Nanobody mutations against a polymerase beta nucleotidyltransferase domain

A cysteine near the end of a helix marks this site on the target, a polymerase beta nucleotidyltransferase domain-containing protein from Pseudomonadota. The binder is a nanobody (VHH). None of these binders has been made or assayed; all structures and outcomes are computed.

Target sequence: MDNTLELLKSALQNMPDLELAVLVGSRATDTARDQSDWDIAIRWQKQLDALARLEQSERLKQKITACSGIHPDRIDLIDMTAARLAMRALIAEEGLILKVDDTLAWFHYLSQTWAELEDYYWRKQHAA

Starting nanobody: EVQLVESGGGLVQAGGSLRLSCVASGISLSDEILAWYRQPPGNERDWVATIWEDITKYADSVKGRFTVSRDNAKNTLYLQMNSLEPEDTATYYCWDVDTEIWGQGTLVTVSS

The two are predicted to dock like this:
């Protein structure tokens, strides 16, 4: 019985201060192989400095591994606040939501990402 | 105060068996997600096994050789280790996922 995704969701729910978690990549699009990474885009509720973000990310990986059995080397955490537009668009278009603490936060993420995409394509069309 | 105390480590020859115990105080283990980790000398802690309700999970390196279990009446987590190899030499820790509390560890040395 393969319930890894359900156990992963449980680990994410068991992480305080985690606002959003979205599965992306081959596991989100059902094209994964057994060795494929688990690409998880995350956003923390509080603004954290770089050291605090590293510490919280390591705590999260530890909970994911313990709950789901996914090896830490196969967990790739993507910081949504630092992601480039292409990755933010991928998260918005193809992501599978694993945790959302505040539905308004997800709505704002989508709205901002779509607005940036439209602005990018407008500028691309009008570049001299 | 919540404490986890591991015991049962020692020196064993390759192919041998050991059973580790982790006794909890200050918390009931019956509904907790409990894990065993191990830290080989000079290396990082690696996940070994987890028990959560009736679900058990194991790292690939120990599948078929190690069995995690618990006795709720004794508030104790167990790790039965069979067919031990020198690569299993490590300090073994129990860890409670929710409280994030570690025990102090018990050393297992497997000689050839």
């Amino acid at each position: 019985m393969d319930n890894t995704l359900e156990l992963l969701k449980s680990a994410l729910q068991n992480m305080p201060d985690l606002e959003l978690a979205v599965l992306v990549g081959s596991r989100a699009t059902d094209t994964a192989r057994d060795q494929s990474d688990w690409d998880i885009a995350i956003r923390w509720q509080k603004q954290l400095d770089a050291l605090a973000r590293l510490e919280q990310s390591e705590r999260l990986k530890q909970k994911i591994t313990a709950c789901s059995g996914i090896h830490p080397d196969r967990i790739d955490l993507i910081d949504m606040t630092a992601a480039r537009l292409a990755m933010r668009a991928l998260i918005a278009e193809e992501g599978l939501i694993l945790k959302v603490d505040d539905t308004l936060a997800w709505f704002h993420y989508l709205s901002q990402t779509w607005a940036e995409l439209e602005d990018y394509y407008w500028r691309k069309q009008h570049a001299a | 105060e919540v404490q986890l105390v591991e015991s049962g480590g020692g020196l064993v020859q390759a192919g041998g068996s050991l059973r580790l115990s982790c006794v909890a105080s200050g918390i009931s283990l019956s509904d907790e997600i409990l894990a065993w980790y191990r830290q080989p000398p000079g290396n990082e802690r690696d996940w070994v096994a987890t028990i959560w309700e009736d679900i058990t999970k194991y790292a690939d390196s120990v599948k078929g050789r190690f069995t995690v279990s618990r006795d709720n009446a004794k508030n104790t987590l167990y790790l039965q280790m069979n067919s031990l190899e020198p690569e299993d030499t490590a300090t073994y820790y129990c860890w409670d996922v929710d409280t994030e509390i570690w025990g102090q560890g018990t050393l297992v040395t497997v000689s050839s």

Numbering runs sequentially along each chain, without an antibody scheme. The starting nanobody spans two target helices, using framework residues and its three binding loops, CDR1, CDR2 and CDR3. Every mutation is in the binder, and each trial builds on and is compared with the incumbent, the best design so far.

Trial 1. What follows from p.Asp31Asn/p.Thr50Ser, in CDR1 and CDR2? Result: The variant is predicted to bind more tightly and becomes the incumbent. Ser50, a methyl group smaller than threonine, retains both the hydrogen bond to the backbone of target Ala66 and the packing against it. Binder Ile55 replaces binder Lys57 against target Leu7. Position 31 has no lasting target contact in either form, and this trial alone cannot divide the credit.

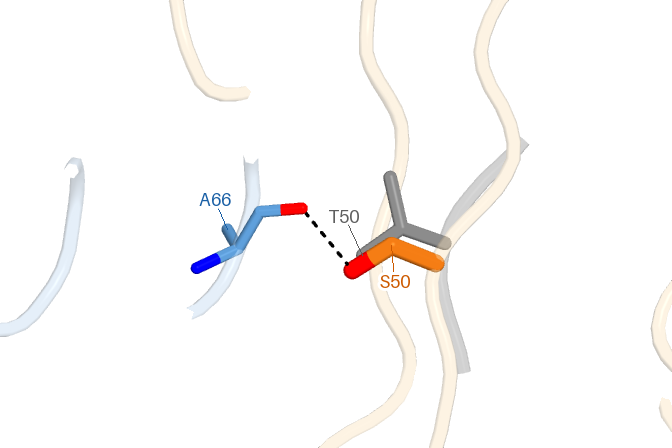
Binder p.Thr50Ser beside target Ala66, with the old side chain gray, the new one orange and target residues blue, as in the other close-ups. Here and below, any dashes link polar atoms that lie close in one sampled model; some don't hold up in repeat predictions, and the text doesn't count them.

Trial 2. How does p.Ser50Gly/p.Glu100Trp, in CDR2 and CDR3, fare? Result: Predicted binding is much weaker, with no reliable pose. Glycine removes the hydroxyl beside target Ala66, while tryptophan removes the charge that forms salt bridges with target Arg59 and Lys63. Either loss could matter.

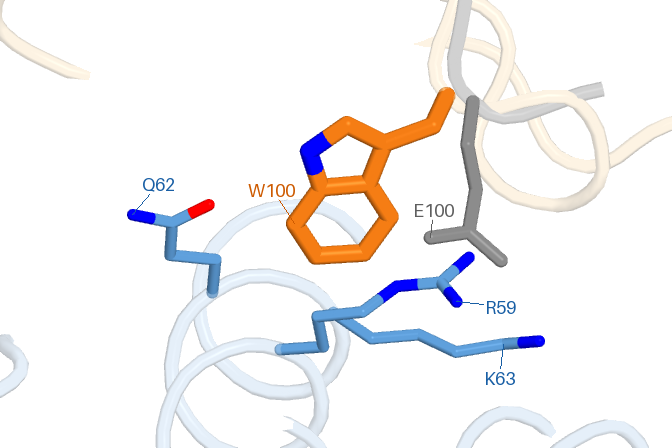
Binder p.Glu100Trp with target Arg59, Gln62 and Lys63.

Trial 3. What does p.Lys57Asn do in CDR2? Result: It underperforms severely in silico, and its placement is uncertain. The incumbent's Lys57 lies against target Ser68 and Gly69, where the helix gives way to a loop. Asparagine is shorter and neutral, so lost reach or lost charge may be responsible.

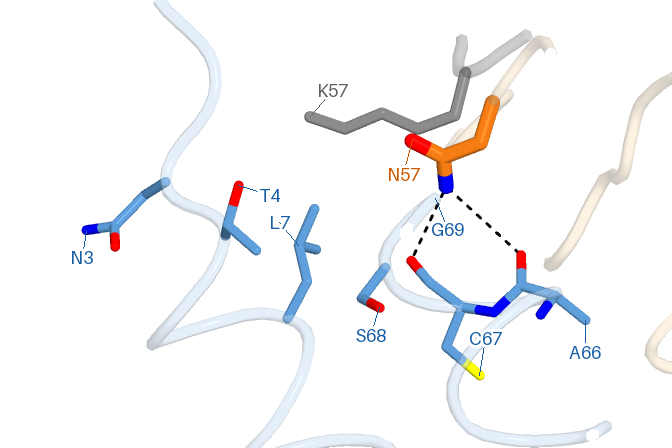
Binder p.Lys57Asn with target residues including Leu7, Ser68 and Gly69.

Trial 4. What about p.Ser50Asn/p.Lys57Arg, both in CDR2? Result: The pair is predicted to destabilize the complex greatly, leaving no dependable pose. Asparagine puts a larger group beside target Ala66, and arginine keeps the positive charge but broadens the tip near target Ser68. Crowding is plausible, though the two effects are not separated here.

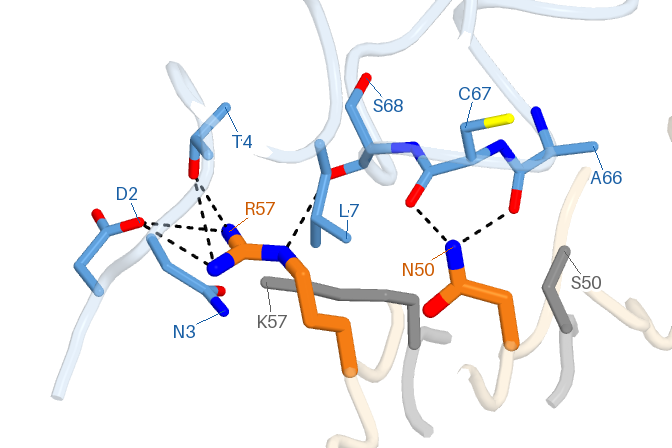
Binder p.Ser50Asn/p.Lys57Arg with target residues including Ala66 and Ser68.

Trial 5. How does CDR1 respond to p.Ala35Leu? Result: The variant is predicted to bind far more weakly and cannot be placed with confidence. Ala35 only grazes target Ala66, but light contact need not mean spare room. A branched leucine probably crowds the target helix or neighboring binder side chains.

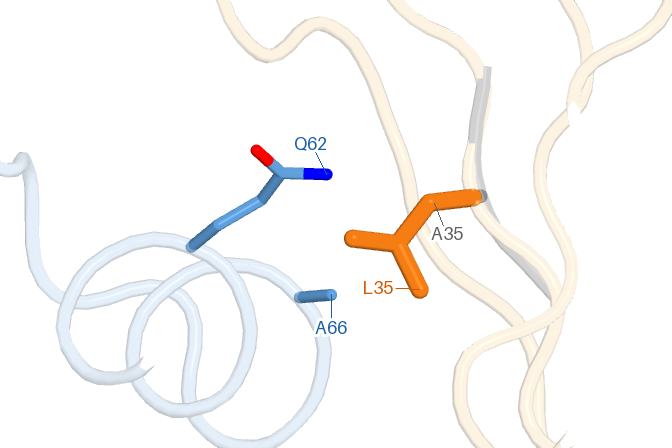
Binder p.Ala35Leu, overlaid on the incumbent's pose, with target Gln62 and Ala66.

Trial 6. What comes of p.Ser50Thr/p.Lys57Thr/p.Asp98Glu, across CDR2 and CDR3? Result: Predicted binding is far weaker, and no trustworthy pose emerges. The mutations restore a methyl beside target Ala66, shorten the side chain reaching target Ser68 and Gly69, and lengthen the one hydrogen-bonded to target Asn14. Losing Lys57 is a suspect, given trial 3, but is not isolated.

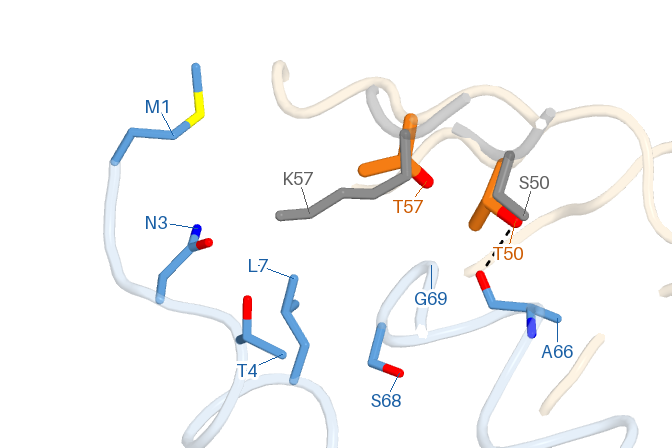
Binder p.Ser50Thr/p.Lys57Thr with target residues including Ala66, Ser68 and Gly69.

Trial 7. What happens with p.Ser50Arg in CDR2? Result: It underperforms by a wide margin in silico, with its binding geometry unresolved. Serine sits close enough to hydrogen-bond to the backbone of target Ala66. A long, charged arginine probably cannot fit there without pushing the partners apart.

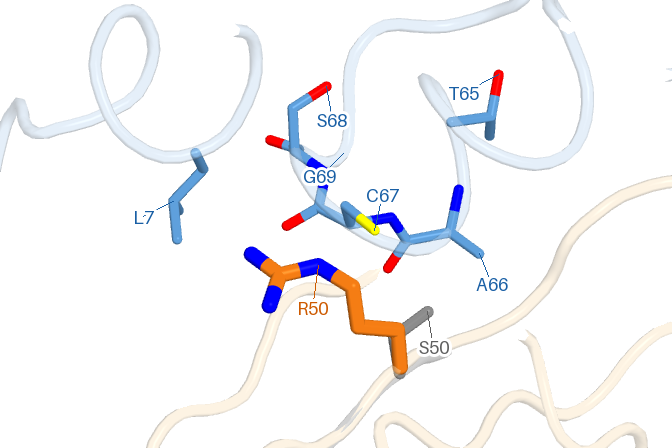
Binder p.Ser50Arg, overlaid on the incumbent's pose, with target residues including Ala66 and Cys67.

Trial 8. What is the effect of p.Leu29Ile in CDR1? Result: The mutation is predicted to stabilize the complex and is carried forward. Neither side chain touches the target consistently, so contacts do not explain the gain. Isoleucine branches closer to the backbone and might influence the loop's shape.

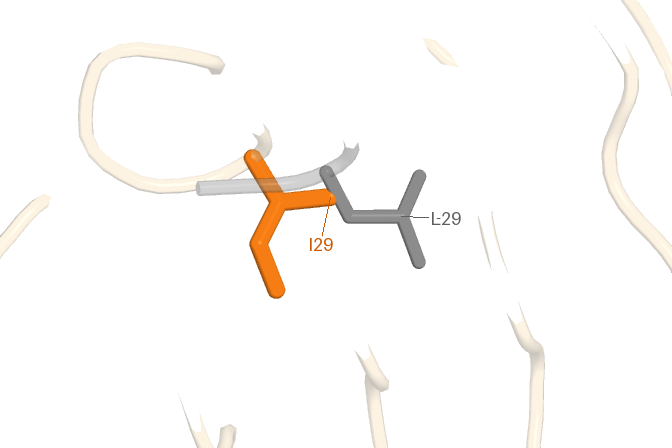
Binder p.Leu29Ile, with no target residue close enough to draw.

Trial 9. How does p.Ser50Gly/p.Asp98Met, in CDR2 and CDR3, compare? Result: Predicted binding is weaker. Gly50 loses the hydrogen bond to target Ala66 and hardly reaches it, while Met98 rests against target Asn14 without aspartate's hydrogen bond. Binder Tyr37 loses target Gln62, and binder Trp47 loses target Ala66. New contacts, from binder Ala35 to target Ala66 and binder Lys57 to target Thr4 and Leu7, apparently do not compensate.

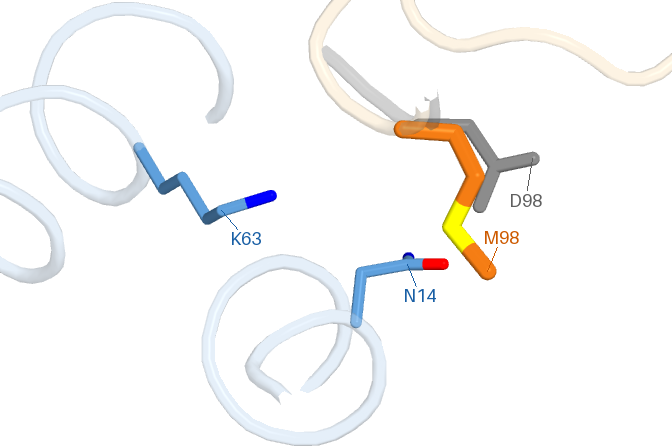
Binder p.Asp98Met with target Asn14 and Lys63.

Trial 10. What does p.Ile33Asn/p.Thr99Val, in CDR1 and CDR3, bring? Result: The variant is predicted to bind more weakly. Asn33 keeps isoleucine's contact with target Cys67 and adds a hydrogen bond to target Ser10; position 99 stays off the interface. Binder Lys57 leaves target Ser68 and Gly69 to hydrogen-bond with target Thr4, binder Tyr37 shifts its packing from target Gln62 to Ala66, and binder Ile55 gains target Asn3. These exchanges offer no clear cause for the decline.

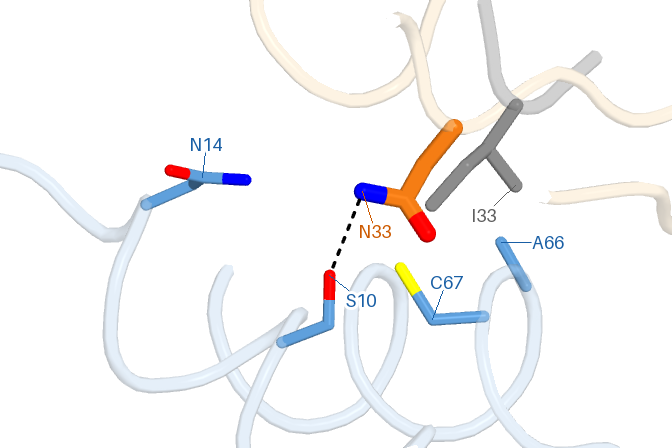
Binder p.Ile33Asn with target Ser10, Asn14, Ala66 and Cys67.

Trial 11. What does p.Ser50Thr do on its own in CDR2? Result: It underperforms in silico. Threonine preserves the hydrogen bond and packing at target Ala66, yet binder Ile55 loses target Leu7, and binder Lys57 loses target Ser68 and Gly69. The extra methyl may shift the rest of the loop, which suggests that serine contributes to the gain in trial 1.

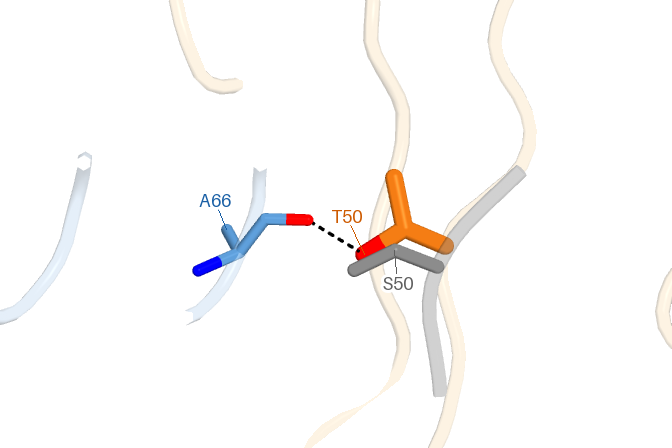
Binder p.Ser50Thr beside target Ala66.

Trial 12. And p.Ile33Asn alone, in CDR1? Result: The mutation is predicted to destabilize the complex. Where isoleucine packs against target Cys67, asparagine only brushes target Ala66 and Cys67, and it makes no hydrogen bond to target Ser10. In this setting, it seems to surrender nonpolar contact without gaining a polar partner.

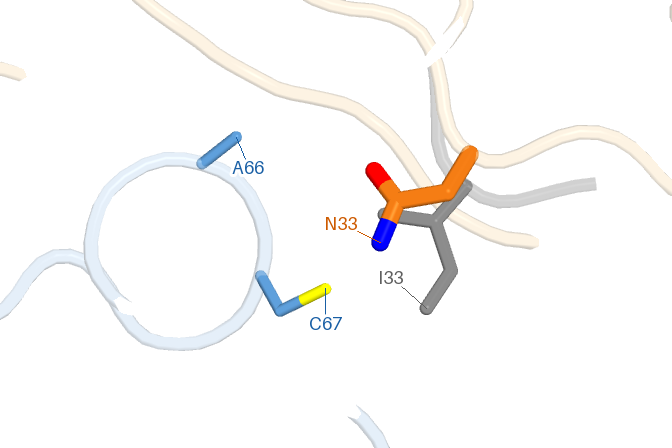
Binder p.Ile33Asn with target Ala66 and Cys67.

Trial 13. How does CDR2 take p.Ser50Arg/p.Ile55Val/p.Lys57Arg? Result: Predicted binding is much weaker, and the pose is in doubt. Valine trims the side chain touching target Leu7, while arginines replace the residues facing target Ala66 and Ser68. Arg50 alone causes a large drop in trial 7, so little can be inferred about its companions.

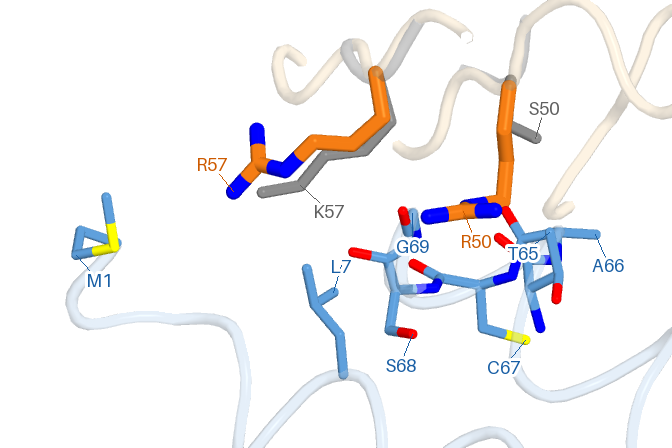
Binder p.Ser50Arg/p.Lys57Arg, overlaid on the incumbent's pose, with target residues including Ala66 and Ser68.

Trial 14. What does p.Lys57Arg do by itself in CDR2? Result: The variant is predicted to bind more weakly. Arginine forms a salt bridge with target Asp2 and still touches target Ser68, but lysine's contact with target Gly69 disappears, as does binder Trp47's with target Ala66. An exposed salt bridge may be worth less than the lost packing. Together with trial 3, this suggests that lysine's shape matters as well as its charge.

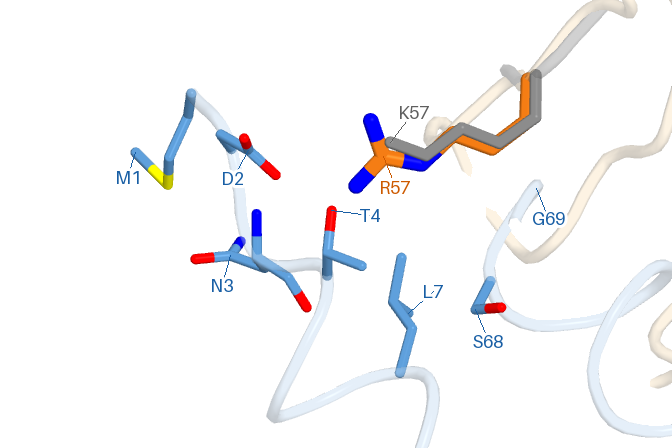
Binder p.Lys57Arg with target residues including Asp2, Ser68 and Gly69.

Trial 15. What follows from p.Trp95Tyr/p.Val97Gln/p.Asp98Gln in CDR3? Result: The trio is predicted to destabilize the complex severely and yields no convincing pose. In the incumbent, Trp95 covers target Gln62, Lys63 and Ala66; Val97 packs against target Lys63 and hydrogen-bonds to it through its own backbone; and Asp98 bonds to target Asn14. A smaller ring and two flexible amides may fit poorly, but no single mutation can be blamed.

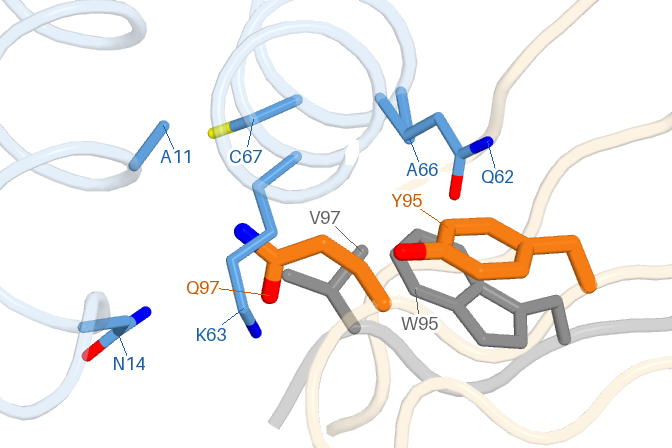
Binder p.Trp95Tyr/p.Val97Gln with target residues including Gln62, Lys63 and Ala66.

Trial 16. How does p.Ile33Tyr/p.Ser50Lys/p.Trp52His, across CDR1 and CDR2, perform? Result: It underperforms heavily in silico, without a credible placement. Tyrosine adds bulk at target Cys67, lysine brings length and charge to target Ala66, and histidine shrinks the ring lying on target Leu7. Lys50 may crowd the site as Arg50 seems to, though all three could contribute.

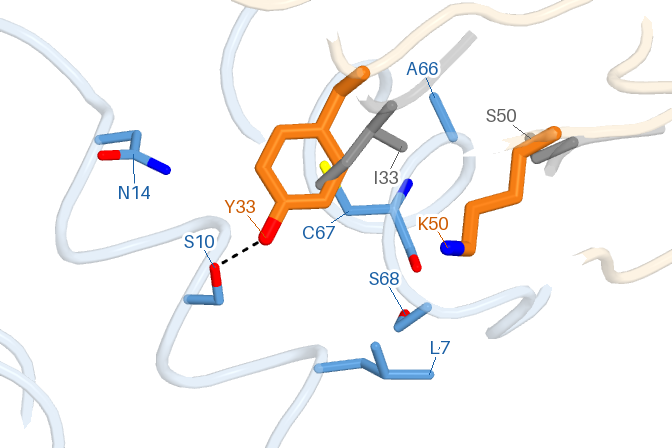
Binder p.Ile33Tyr/p.Ser50Lys with target residues including Ala66 and Cys67.

Trial 17. What does p.Trp95Leu do in CDR3? Result: Predicted binding is weaker. Leucine retains target Gln62 but misses target Lys63 and Ala66, which tryptophan's broad ring also covers. Binder Tyr37 loses its hydrogen bond to target Gln62, and binder Trp47 and Glu100 lose packing too. A new salt bridge from binder Asp98 to target Lys63 appears insufficient to replace that coverage.

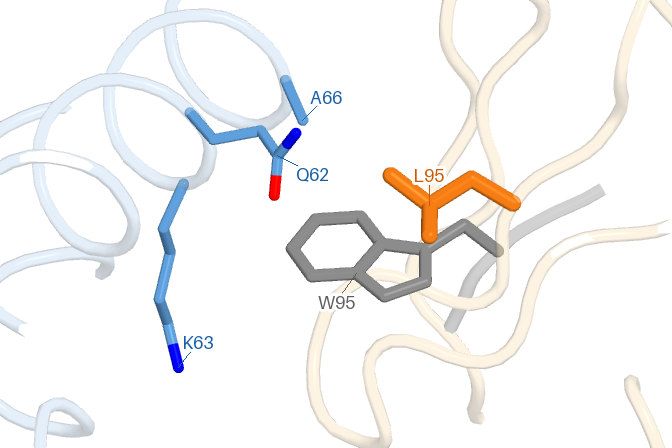
Binder p.Trp95Leu with target Gln62, Lys63 and Ala66.

Trial 18. What comes of p.Glu32Asn in CDR1? Result: This variant is predicted to bind more weakly. Neither residue keeps in touch with the target, although packing is lost between binder Tyr37 and target Gln62, and between binder Glu100 and target Arg59. The effect is presumably indirect, perhaps through loop shape or charge.

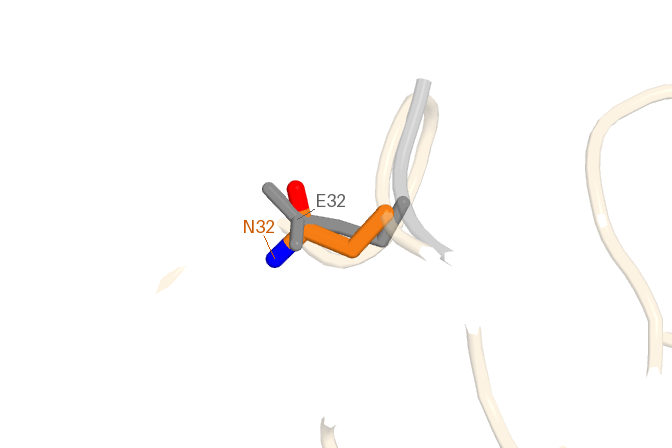
Binder p.Glu32Asn, with no target residue near enough to draw.

Trial 19. How does p.Ile33Asn/p.Ile55Leu/p.Thr99Val, across all three loops, fare? Result: It outperforms the incumbent in silico and replaces it. Leu55 extends isoleucine's contact with target Leu7 to target Asn3 and Glu6. Asn33 hydrogen-bonds to target Ser10 while touching target Cys67, and Val99 remains off the interface. Binder Tyr37 moves from target Gln62 to Ala66, binder Trp47 trades target Thr65 for a hydrogen bond to target Ala66's backbone, and binder Ser50 gains target Cys67. Only Leu55 distinguishes this variant from trial 10, so it makes the difference in this background, probably by fitting the target's first helix better.

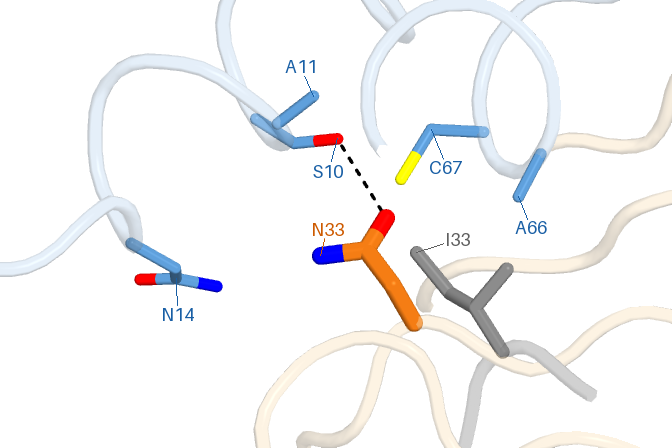
Binder p.Ile33Asn with target Ser10, Ala11, Asn14, Ala66 and Cys67.

The best design overall comes from trial 19 and carries p.Leu29Ile/p.Asp31Asn/p.Ile33Asn/p.Thr50Ser/p.Ile55Leu/p.Thr99Val. It far outperforms the starting nanobody in silico, and its interface is predicted with confidence.

Final nanobody: EVQLVESGGGLVQAGGSLRLSCVASGISISNENLAWYRQPPGNERDWVASIWEDLTKYADSVKGRFTVSRDNAKNTLYLQMNSLEPEDTATYYCWDVDVEIWGQGTLVTVSS

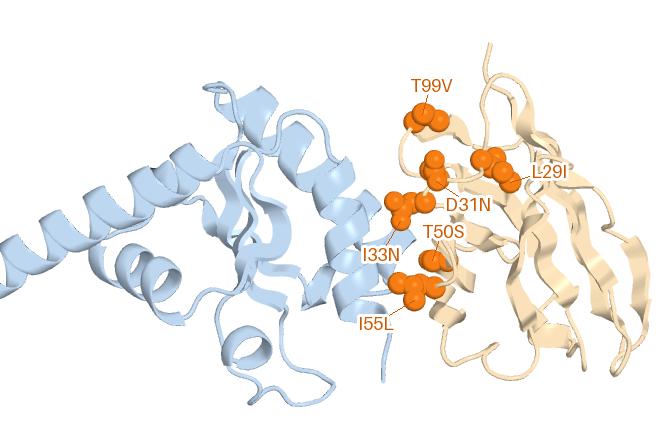
The whole final complex, with the target pale blue, the binder pale orange and side chains differing from the start as orange spheres.

What does this target want from a binder? The predictions favor a close fit around target Ala66 and Cys67. Binder position 50 does best with a small serine that hydrogen-bonds to their backbone, and position 35 with alanine. Framework Tyr37 and Trp47, the broad ring of Trp95 and the nonpolar Val97 complete the binder's cover over this helix.

Along the target's first helix, the predictions favor binder Leu55 against target Asn3, Glu6 and Leu7, and binder Lys57, which in the final model forms a salt bridge with target Asp2 and a hydrogen bond with target Thr4. Binder Asn33 bonds to target Ser10 but appears in an improved design only alongside Leu55 and Val99. Binder Trp52 rests on target Ser10, Asp98 bonds to target Asn14, and acidic Glu100 pairs with target Arg59 and Lys63, though none of those three is tested alone.

The predictions argue against bulk at binder positions 35 and 50, a smaller side chain at 95, and asparagine or arginine at 57. They also favor Ile29 and Glu32, away from the interface, and show that a new hydrogen bond or salt bridge need not help when existing packing is lost.